Minibinder variants against the proofreading thioesterase EntH

Target sequence: MPRSYLDDVRRPGQTVNPLFAFLGVKPVALERERAVLELPFRPEFVQGGGVMAGGLLAALADEAMAHVVLANLEPGRRTATVEMSVRYFRPVLEGALTATAELVHAGRRIVSVEAQVRDAAGRLAAKASGSFFILEPKAP

Starting binder: GLEEKIAALEKEQKELLDALSADKTLSGHDKLERIADFFLKFYDVMASMSPEEGEEVYNNLKKYIEENFKTEDDKPLGNAALVIYRFIYEMAD

Structure prediction before any mutation:
């Protein structure tokens, strides 16, 4: 029985998403209306100014948005980020990050998505929005 | 032949992007849909291009965008066109 990427990426020890394995990203929810990713804290996430790297928050938001898009596609279909923007509201010094992404508008080829990144106390650290391209299957 | 089809692709991509830049009624989402539909219309042409031809078309588009899509509203549209071109060309390759 073929298994979907979304089932596999949630399994301990998964090899289908090396970035998640490397960073320690934990998929908390991968649903049609909502994707939630948690990133447990590691000291290596702190950059030279003493706070977690803003690019890391953006990466987590991008992945959460991509995964809610994937949750709305047939298994095996792929998506890619066309553009995203991020606004930062609060530095994060320590603790886990949680990114929550939701669909805004599902078009034929483009899906509009948004995400929020919150710190361990639930405070808003960043907001993102993005557009994702739905890749067509290659013609036979 | 292929040279003529590539020239049509390059001409029509500029015409589309100019029209989308000038359009103040379409949403940003819908503009991206038009760009995706456009490049998919040229899928067979893009599949026929050599790697060198594909890169030349990309560089011509990039130059056009850098020269003509400079405002805050146009920069994301131009950048998205480059990204969508690259993805569809890689699908065709």
């Amino acid at each position: 029985m073929p298994r979907s990427y979304l089932d596999d990426v949630r399994r301990p020890g998964q090899t289908v998403n090396p970035l998640f394995a490397f960073l320690g990203v934990k998929p908390v929810a991968l649903e049609r209306e909502r994707a939630v990713l948690e990133l447990p804290f590691r000291p290596e996430f702190v950059q030279g100014g003493g706070v977690m790297a803003g690019g890391l928050l953006a990466a987590l938001a991008d992945e959460a948005m991509a995964h809610v898009v994937l949750a709305n596609l047939e298994p095996g279909r792929r998506t890619a980020t066309v553009e995203m923007s991020v606004r930062y509201f609060r530095p994060v010094l320590e603790g886990a990050l949680t990114a929550t992404a939701e669909l805004v508008h599902a078009g034929r080829r483009i899906v509009s998505v948004e995400a929020q990144v919150r710190d361990a106390a639930g405070r808003l650290a960043a907001k993102a929005s993005g557009s994702f391209f739905i890749l067509e299957p290659k013609a036979p | 032949g292929l040279e003529e089809k590539i020239a049509a692709l390059e001409k029509e991509q500029k015409e589309l992007l100019d029209a989308l830049s000038a359009d103040k009624t379409l949403s940003g989402h819908d503009k991206l849909e038009r760009i995706a539909d456009f490049f998919l219309k040229f899928y067979d042409v893009m599949a026929s291009m050599s790697p060198e031809e594909g890169e030349e078309v990309y560089n011509n588009l990039k130059k056009y965008i850098e020269e003509n899509f400079k405002t805050e509203d146009d920069k994301p549209l131009g950048n998205a066109a480059l990204v969508i071109y690259r993805f569809i060309y890689e699908m065709a390759d």

All structures and outcomes here are computed predictions, and none has been checked by experiment.

1. M91I leaves predicted binding essentially unchanged, so the starting binder remains the parent, the design that the next trial builds on and is compared with. In binder helix 4, M91 lies against target L135 and E136. Isoleucine keeps L135 and trades E136 for target R78. Elsewhere, binder L32 gains contact with target V82, while binder H29 loses target V111 and a hydrogen bond to the backbone of target I110. These gains and losses may cancel.

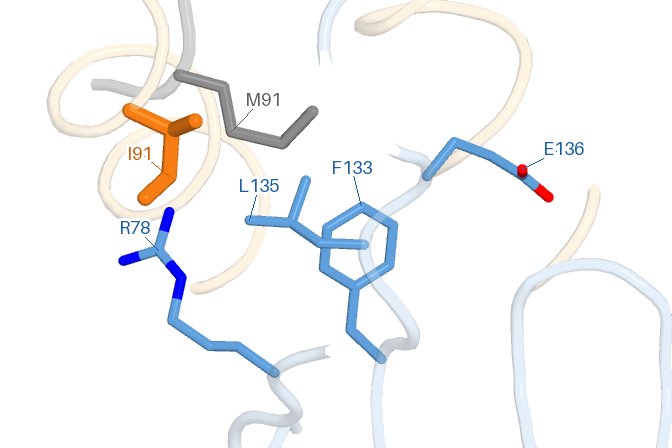
M91I near target R78, F133, L135 and E136, with the old side chain gray, the new one orange and target residues blue. Dashes in these pictures mark polar contacts in a single prediction; the text counts only contacts that most of the models share.

2. F87L is predicted to improve binding and is carried forward. In binder helix 4, phenylalanine and leucine both rest on the target strand residues A80 and F133, so the contacts alone do not explain the gain. The smaller, more flexible leucine may settle more easily onto this nonpolar patch than a rigid ring does.

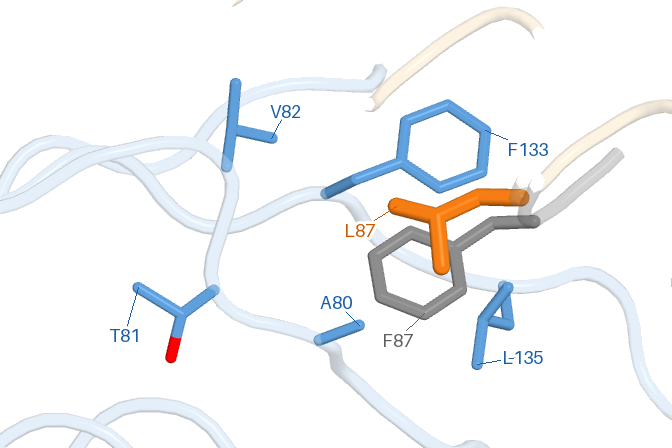
F87L with target A80, T81, V82, F133 and L135.

3. D37Y gives a poorer predicted binder and is dropped. D37, in binder helix 2, forms salt bridges with R108 and R109 in a target loop, whereas tyrosine finds no lasting partner. A new contact between binder A36 and target I110 does not make up the difference. The likely cost is the loss of a negative charge facing these arginines.

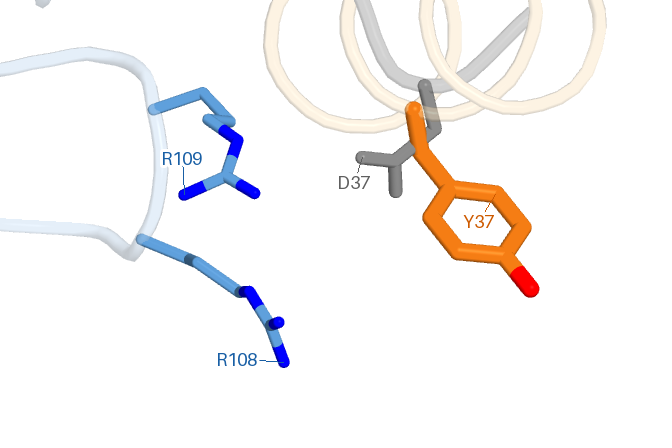
D37Y beside target R108 and R109.

4. M91L reduces predicted binding, and methionine stays. In this parent, M91 reaches target F133, L135 and E136. Leucine touches only L135, and binder D37 also loses its salt bridge to target R109. Unlike isoleucine in trial 1, leucine picks up no new partner in exchange, which may explain the difference, although the parents also differ.

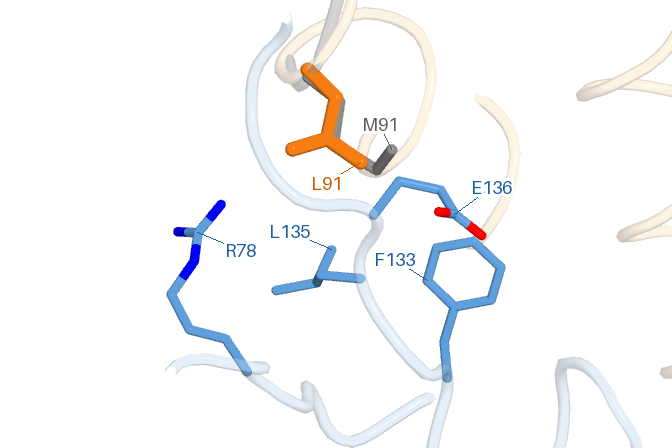
M91L among target R78, F133, L135 and E136.

5. P76R makes a better predicted binder, which becomes the parent. The proline, in binder helix 4, has no consistent contact with the target, while arginine forms a salt bridge with E83 on a target strand. Placing a positive charge near this acid may help. So may replacing proline, which lacks the backbone NH used in helical hydrogen bonding, and this trial cannot separate the two effects.

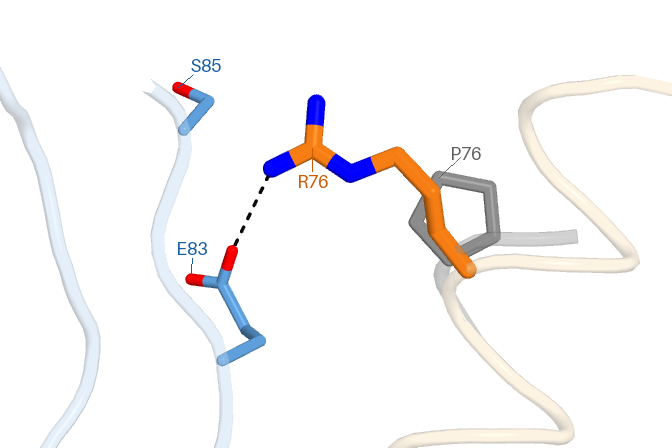
P76R with target E83 and S85.

6. L40E makes no clear difference to predicted binding and is not kept. L40, in binder helix 2, leans against target R109. Glutamate forms salt bridges with target R108 and R109, but it also comes near the like charge of target E136, and binder A36 loses contact with target F133. Repulsion and lost packing could offset the new attraction.

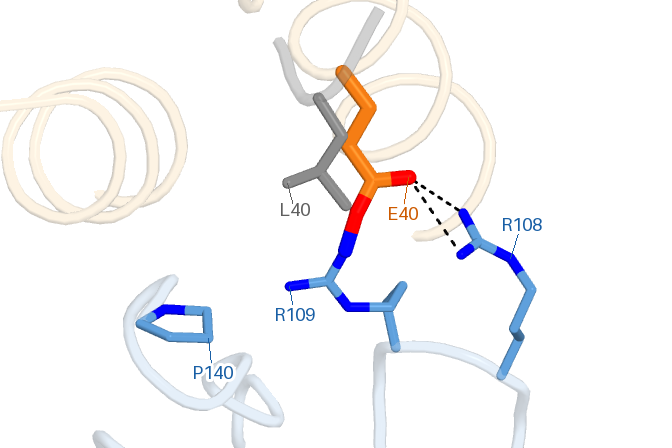
L40E with target R108, R109 and P140.

7. M91Q is level with the parent by the score, so M91 is retained. Glutamine gives up target F133 but stays against target L135 and E136, and it adds a hydrogen bond to the E136 backbone. A polar side chain with roughly the reach of methionine seems acceptable here, perhaps because the hydrogen bond compensates for the lost nonpolar contact.

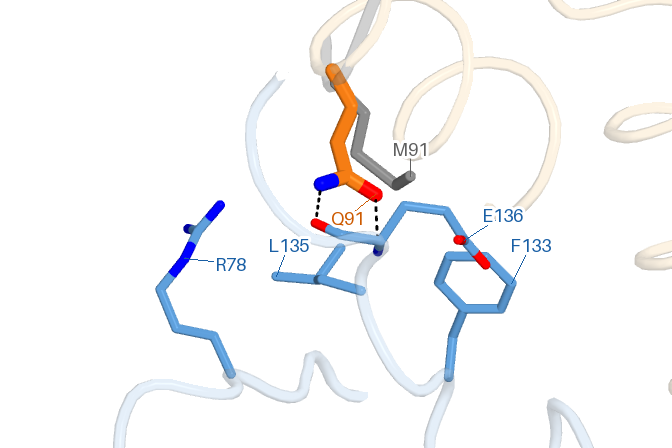
M91Q near target R78, F133, L135 and E136.

8. R76K leaves predicted binding about the same, and the parent keeps arginine. Lysine does not hold the salt bridge to target E83 or any other persistent contact. That specific bridge is therefore unlikely to be the whole reason for the gain in trial 5. Removing proline, or simply having a positive charge in the vicinity, would fit both results.

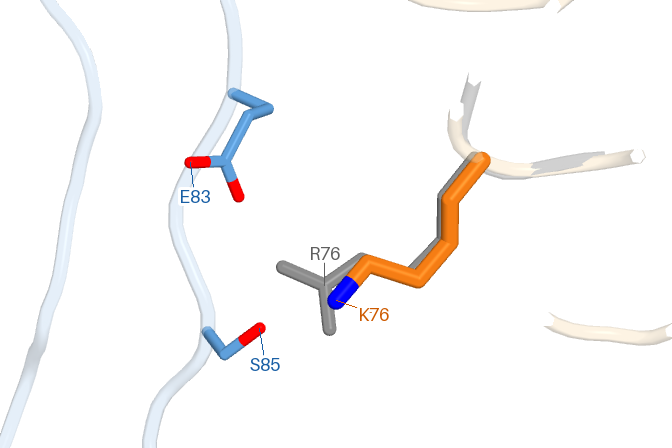
R76K beside target E83 and S85.

9. E33Y is predicted to impair binding severely and is rejected. E33, in binder helix 2, nestles against target G107, R109 and I110 and hydrogen-bonds to the backbone of target R108, R109 and I110. With tyrosine, the binder cannot be placed reliably, so no new contacts can be described. A bulky ring is presumably a poor substitute for a carboxylate that can accept hydrogen bonds from successive backbone NH groups.

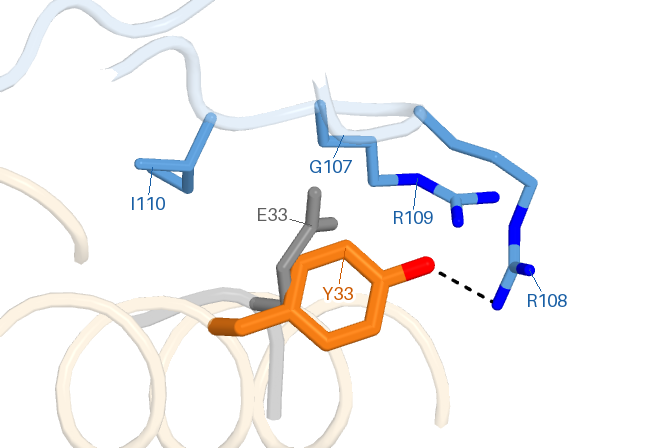
E33Y with target G107, R108, R109 and I110.

10. G28F is more likely to bind, by the model, and joins the parent. Glycine at this position in binder helix 2 makes no regular contact with the target, whereas phenylalanine lies against target E83. The ring probably adds buried surface along the nonpolar part of that side chain. Replacing a flexible glycine may also steady the helix.

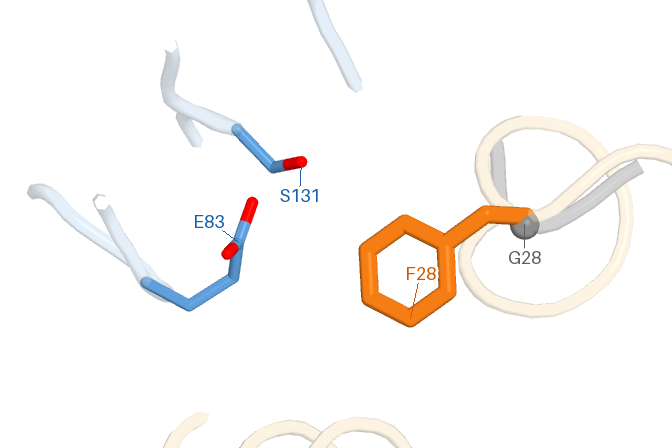
G28F near target E83 and S131.

11. L40E, now made in the parent carrying F28, again leaves predicted binding unchanged, and leucine stays. This time glutamate preserves the packing against target R109 and forms salt bridges with target R108 and R109, without the close approach to target E136. Repulsion thus cannot explain both trials. The cost of stripping water from the charged groups may roughly cancel their attraction.

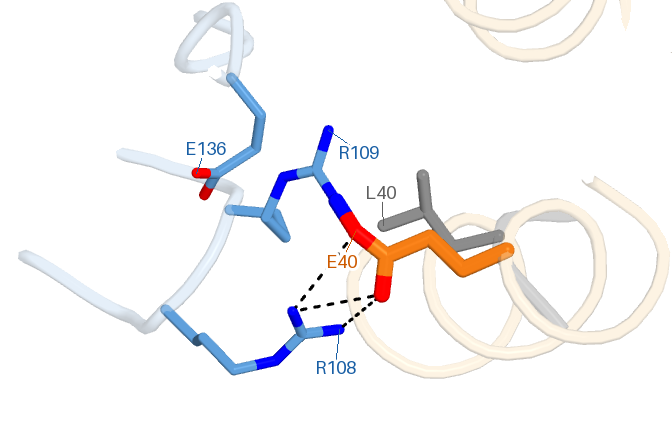
L40E with target R108, R109 and E136.

12. L32H yields a far poorer predicted binder and is discarded. L32, in binder helix 2, sits against target I110. Histidine keeps that contact, touches target E83 and hydrogen-bonds to target S131. Meanwhile, binder R76 replaces binder F28 in packing against E83. The new hydrogen bond may not repay the cost of burying a polar ring where leucine sat, and the lost F28 contact could add to the penalty.

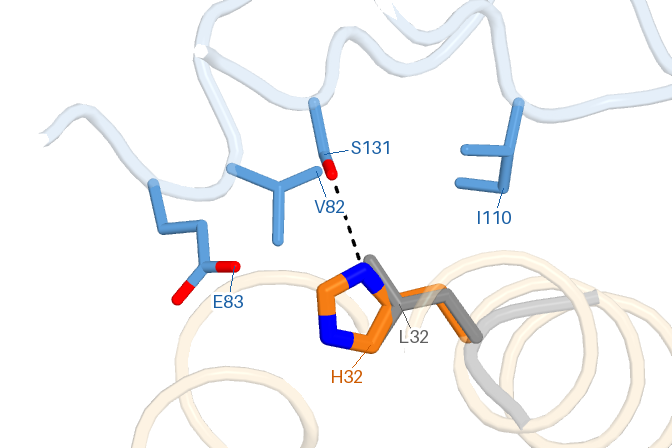
L32H among target V82, E83, I110 and S131.

13. D93Q has no appreciable effect on predicted binding and is not adopted. The position is in the loop at the binder's C terminus, where neither aspartate nor glutamine engages the target in a sustained way. Its charge appears to matter little.

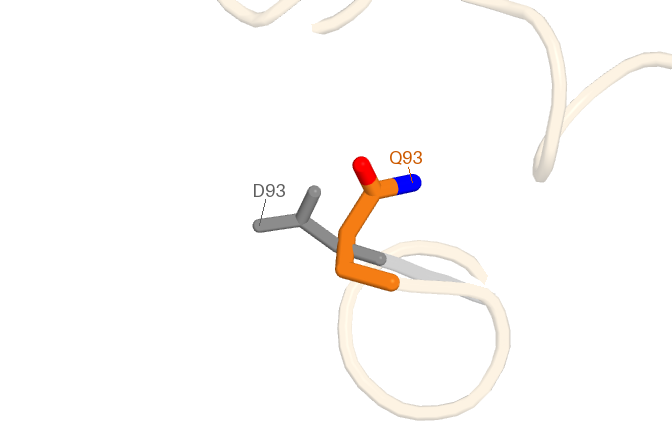
D93Q, with no target residue near enough to be shown.

14. E33G sharply reduces predicted binding, so glutamate is retained. Glycine only grazes target I110, and the hydrogen bonds to the backbone of target R108, R109 and I110 are gone, as is the packing against target G107 and R109. Since removing the side chain and enlarging it are both very costly, the glutamate's own interactions are probably what matters. Glycine may also loosen helix 2.

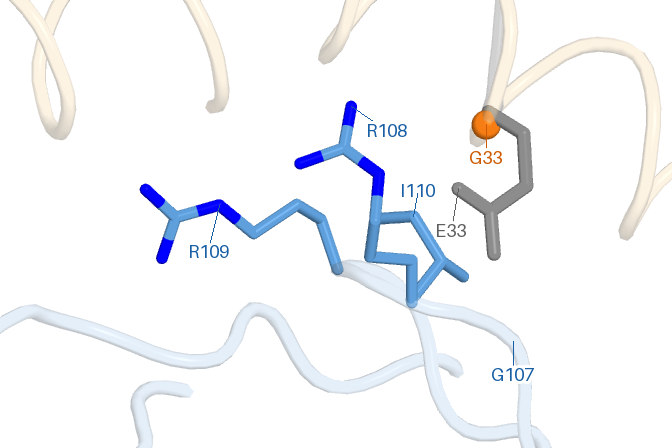
E33G beside target G107, R108, R109 and I110.

15. E33D is inferior to the parent by the score and is set aside. Aspartate still touches target G107 and hydrogen-bonds to the backbone of target R108, R109 and I110. It loses the packing against R109 and I110, although binder A36 gains contact with the latter. The penalty is milder than for tyrosine or glycine, suggesting that the carboxylate does much of the work and that glutamate's extra methylene completes the fit.

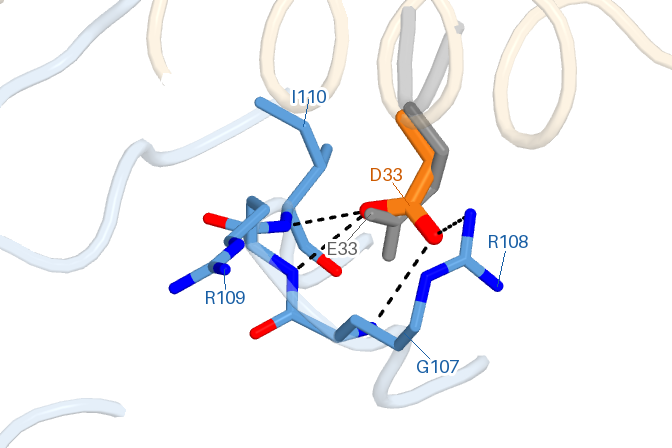
E33D near target G107, R108, R109 and I110.

16. L87M is predicted to impair binding, and leucine is kept. Methionine maintains the contacts with target A80 and F133 and also reaches target V82, so lost contacts do not account for the result. With leucine ahead of both phenylalanine and methionine, this patch may prefer a compact, branched shape to a longer reach.

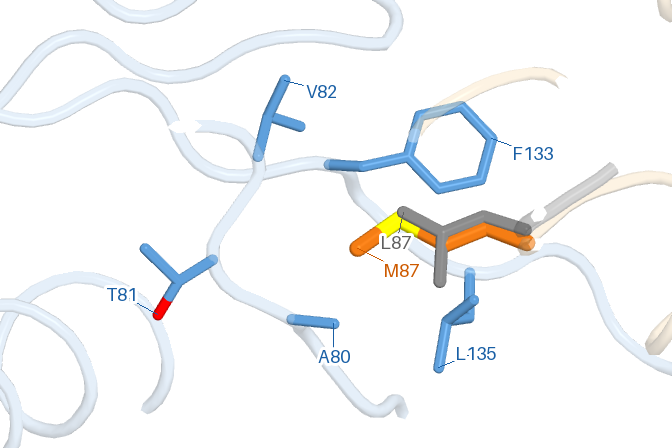
L87M with target A80, T81, V82, F133 and L135.

17. H29T is less likely to bind, by the model, and the parent stands. H29, in binder helix 2, lies across the target strand residues H105, I110 and V111 and hydrogen-bonds to target S112. Threonine keeps only the contact with I110. Although it can form hydrogen bonds, it is probably too short to reach S112 or cover the same surface.

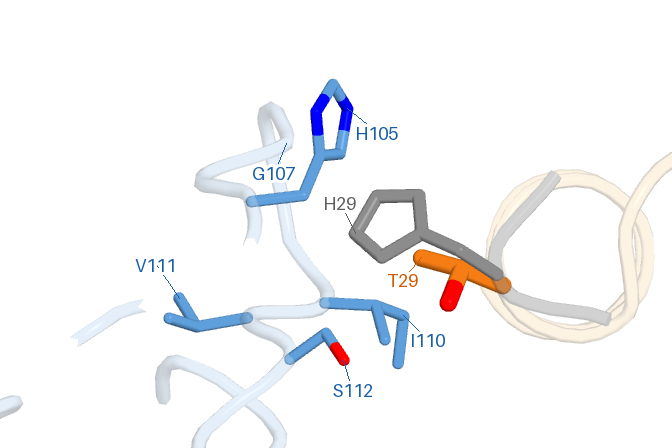
H29T among target H105, G107, I110, V111 and S112.

The best design overall is G28F+P76R+F87L. It is a far better predicted binder than the starting design, and its interface is modelled with confidence.

Final binder: GLEEKIAALEKEQKELLDALSADKTLSFHDKLERIADFFLKFYDVMASMSPEEGEEVYNNLKKYIEENFKTEDDKRLGNAALVIYRLIYEMAD

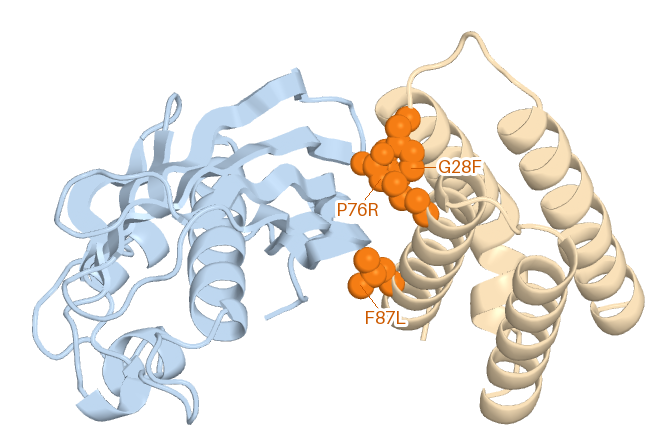
The whole final complex, with the target pale blue, the binder pale orange and the side chains of G28F+P76R+F87L as orange spheres.

The predictions favor a binder whose helix 2 holds the target segment from H105 to S112. The clearest preferences are for glutamate at binder position 33, hydrogen-bonded to the target backbone from R108 to I110, and for nonpolar leucine at 32, against target I110. Histidine at 29, reaching target S112, and an acid at 37, facing target R108, support them. A further acid at 40 brings no predicted benefit.

On the target's strands, the predictions favor leucine at binder position 87, against target A80 and F133. Nearby, binder V83 and I84 cover target V82, and binder A36 and I88 meet F133, though none of these was varied. Near target E83, the preferred binder residues are phenylalanine at 28 and arginine or lysine rather than proline at 76. Position 91 accepts methionine, isoleucine or glutamine in the parents tried. The changes to avoid, by the model, are a shorter or aromatic residue at 33, a polar ring at 32, a short side chain at 29, tyrosine in place of the acid at 37, phenylalanine or methionine at 87, and leucine at 91.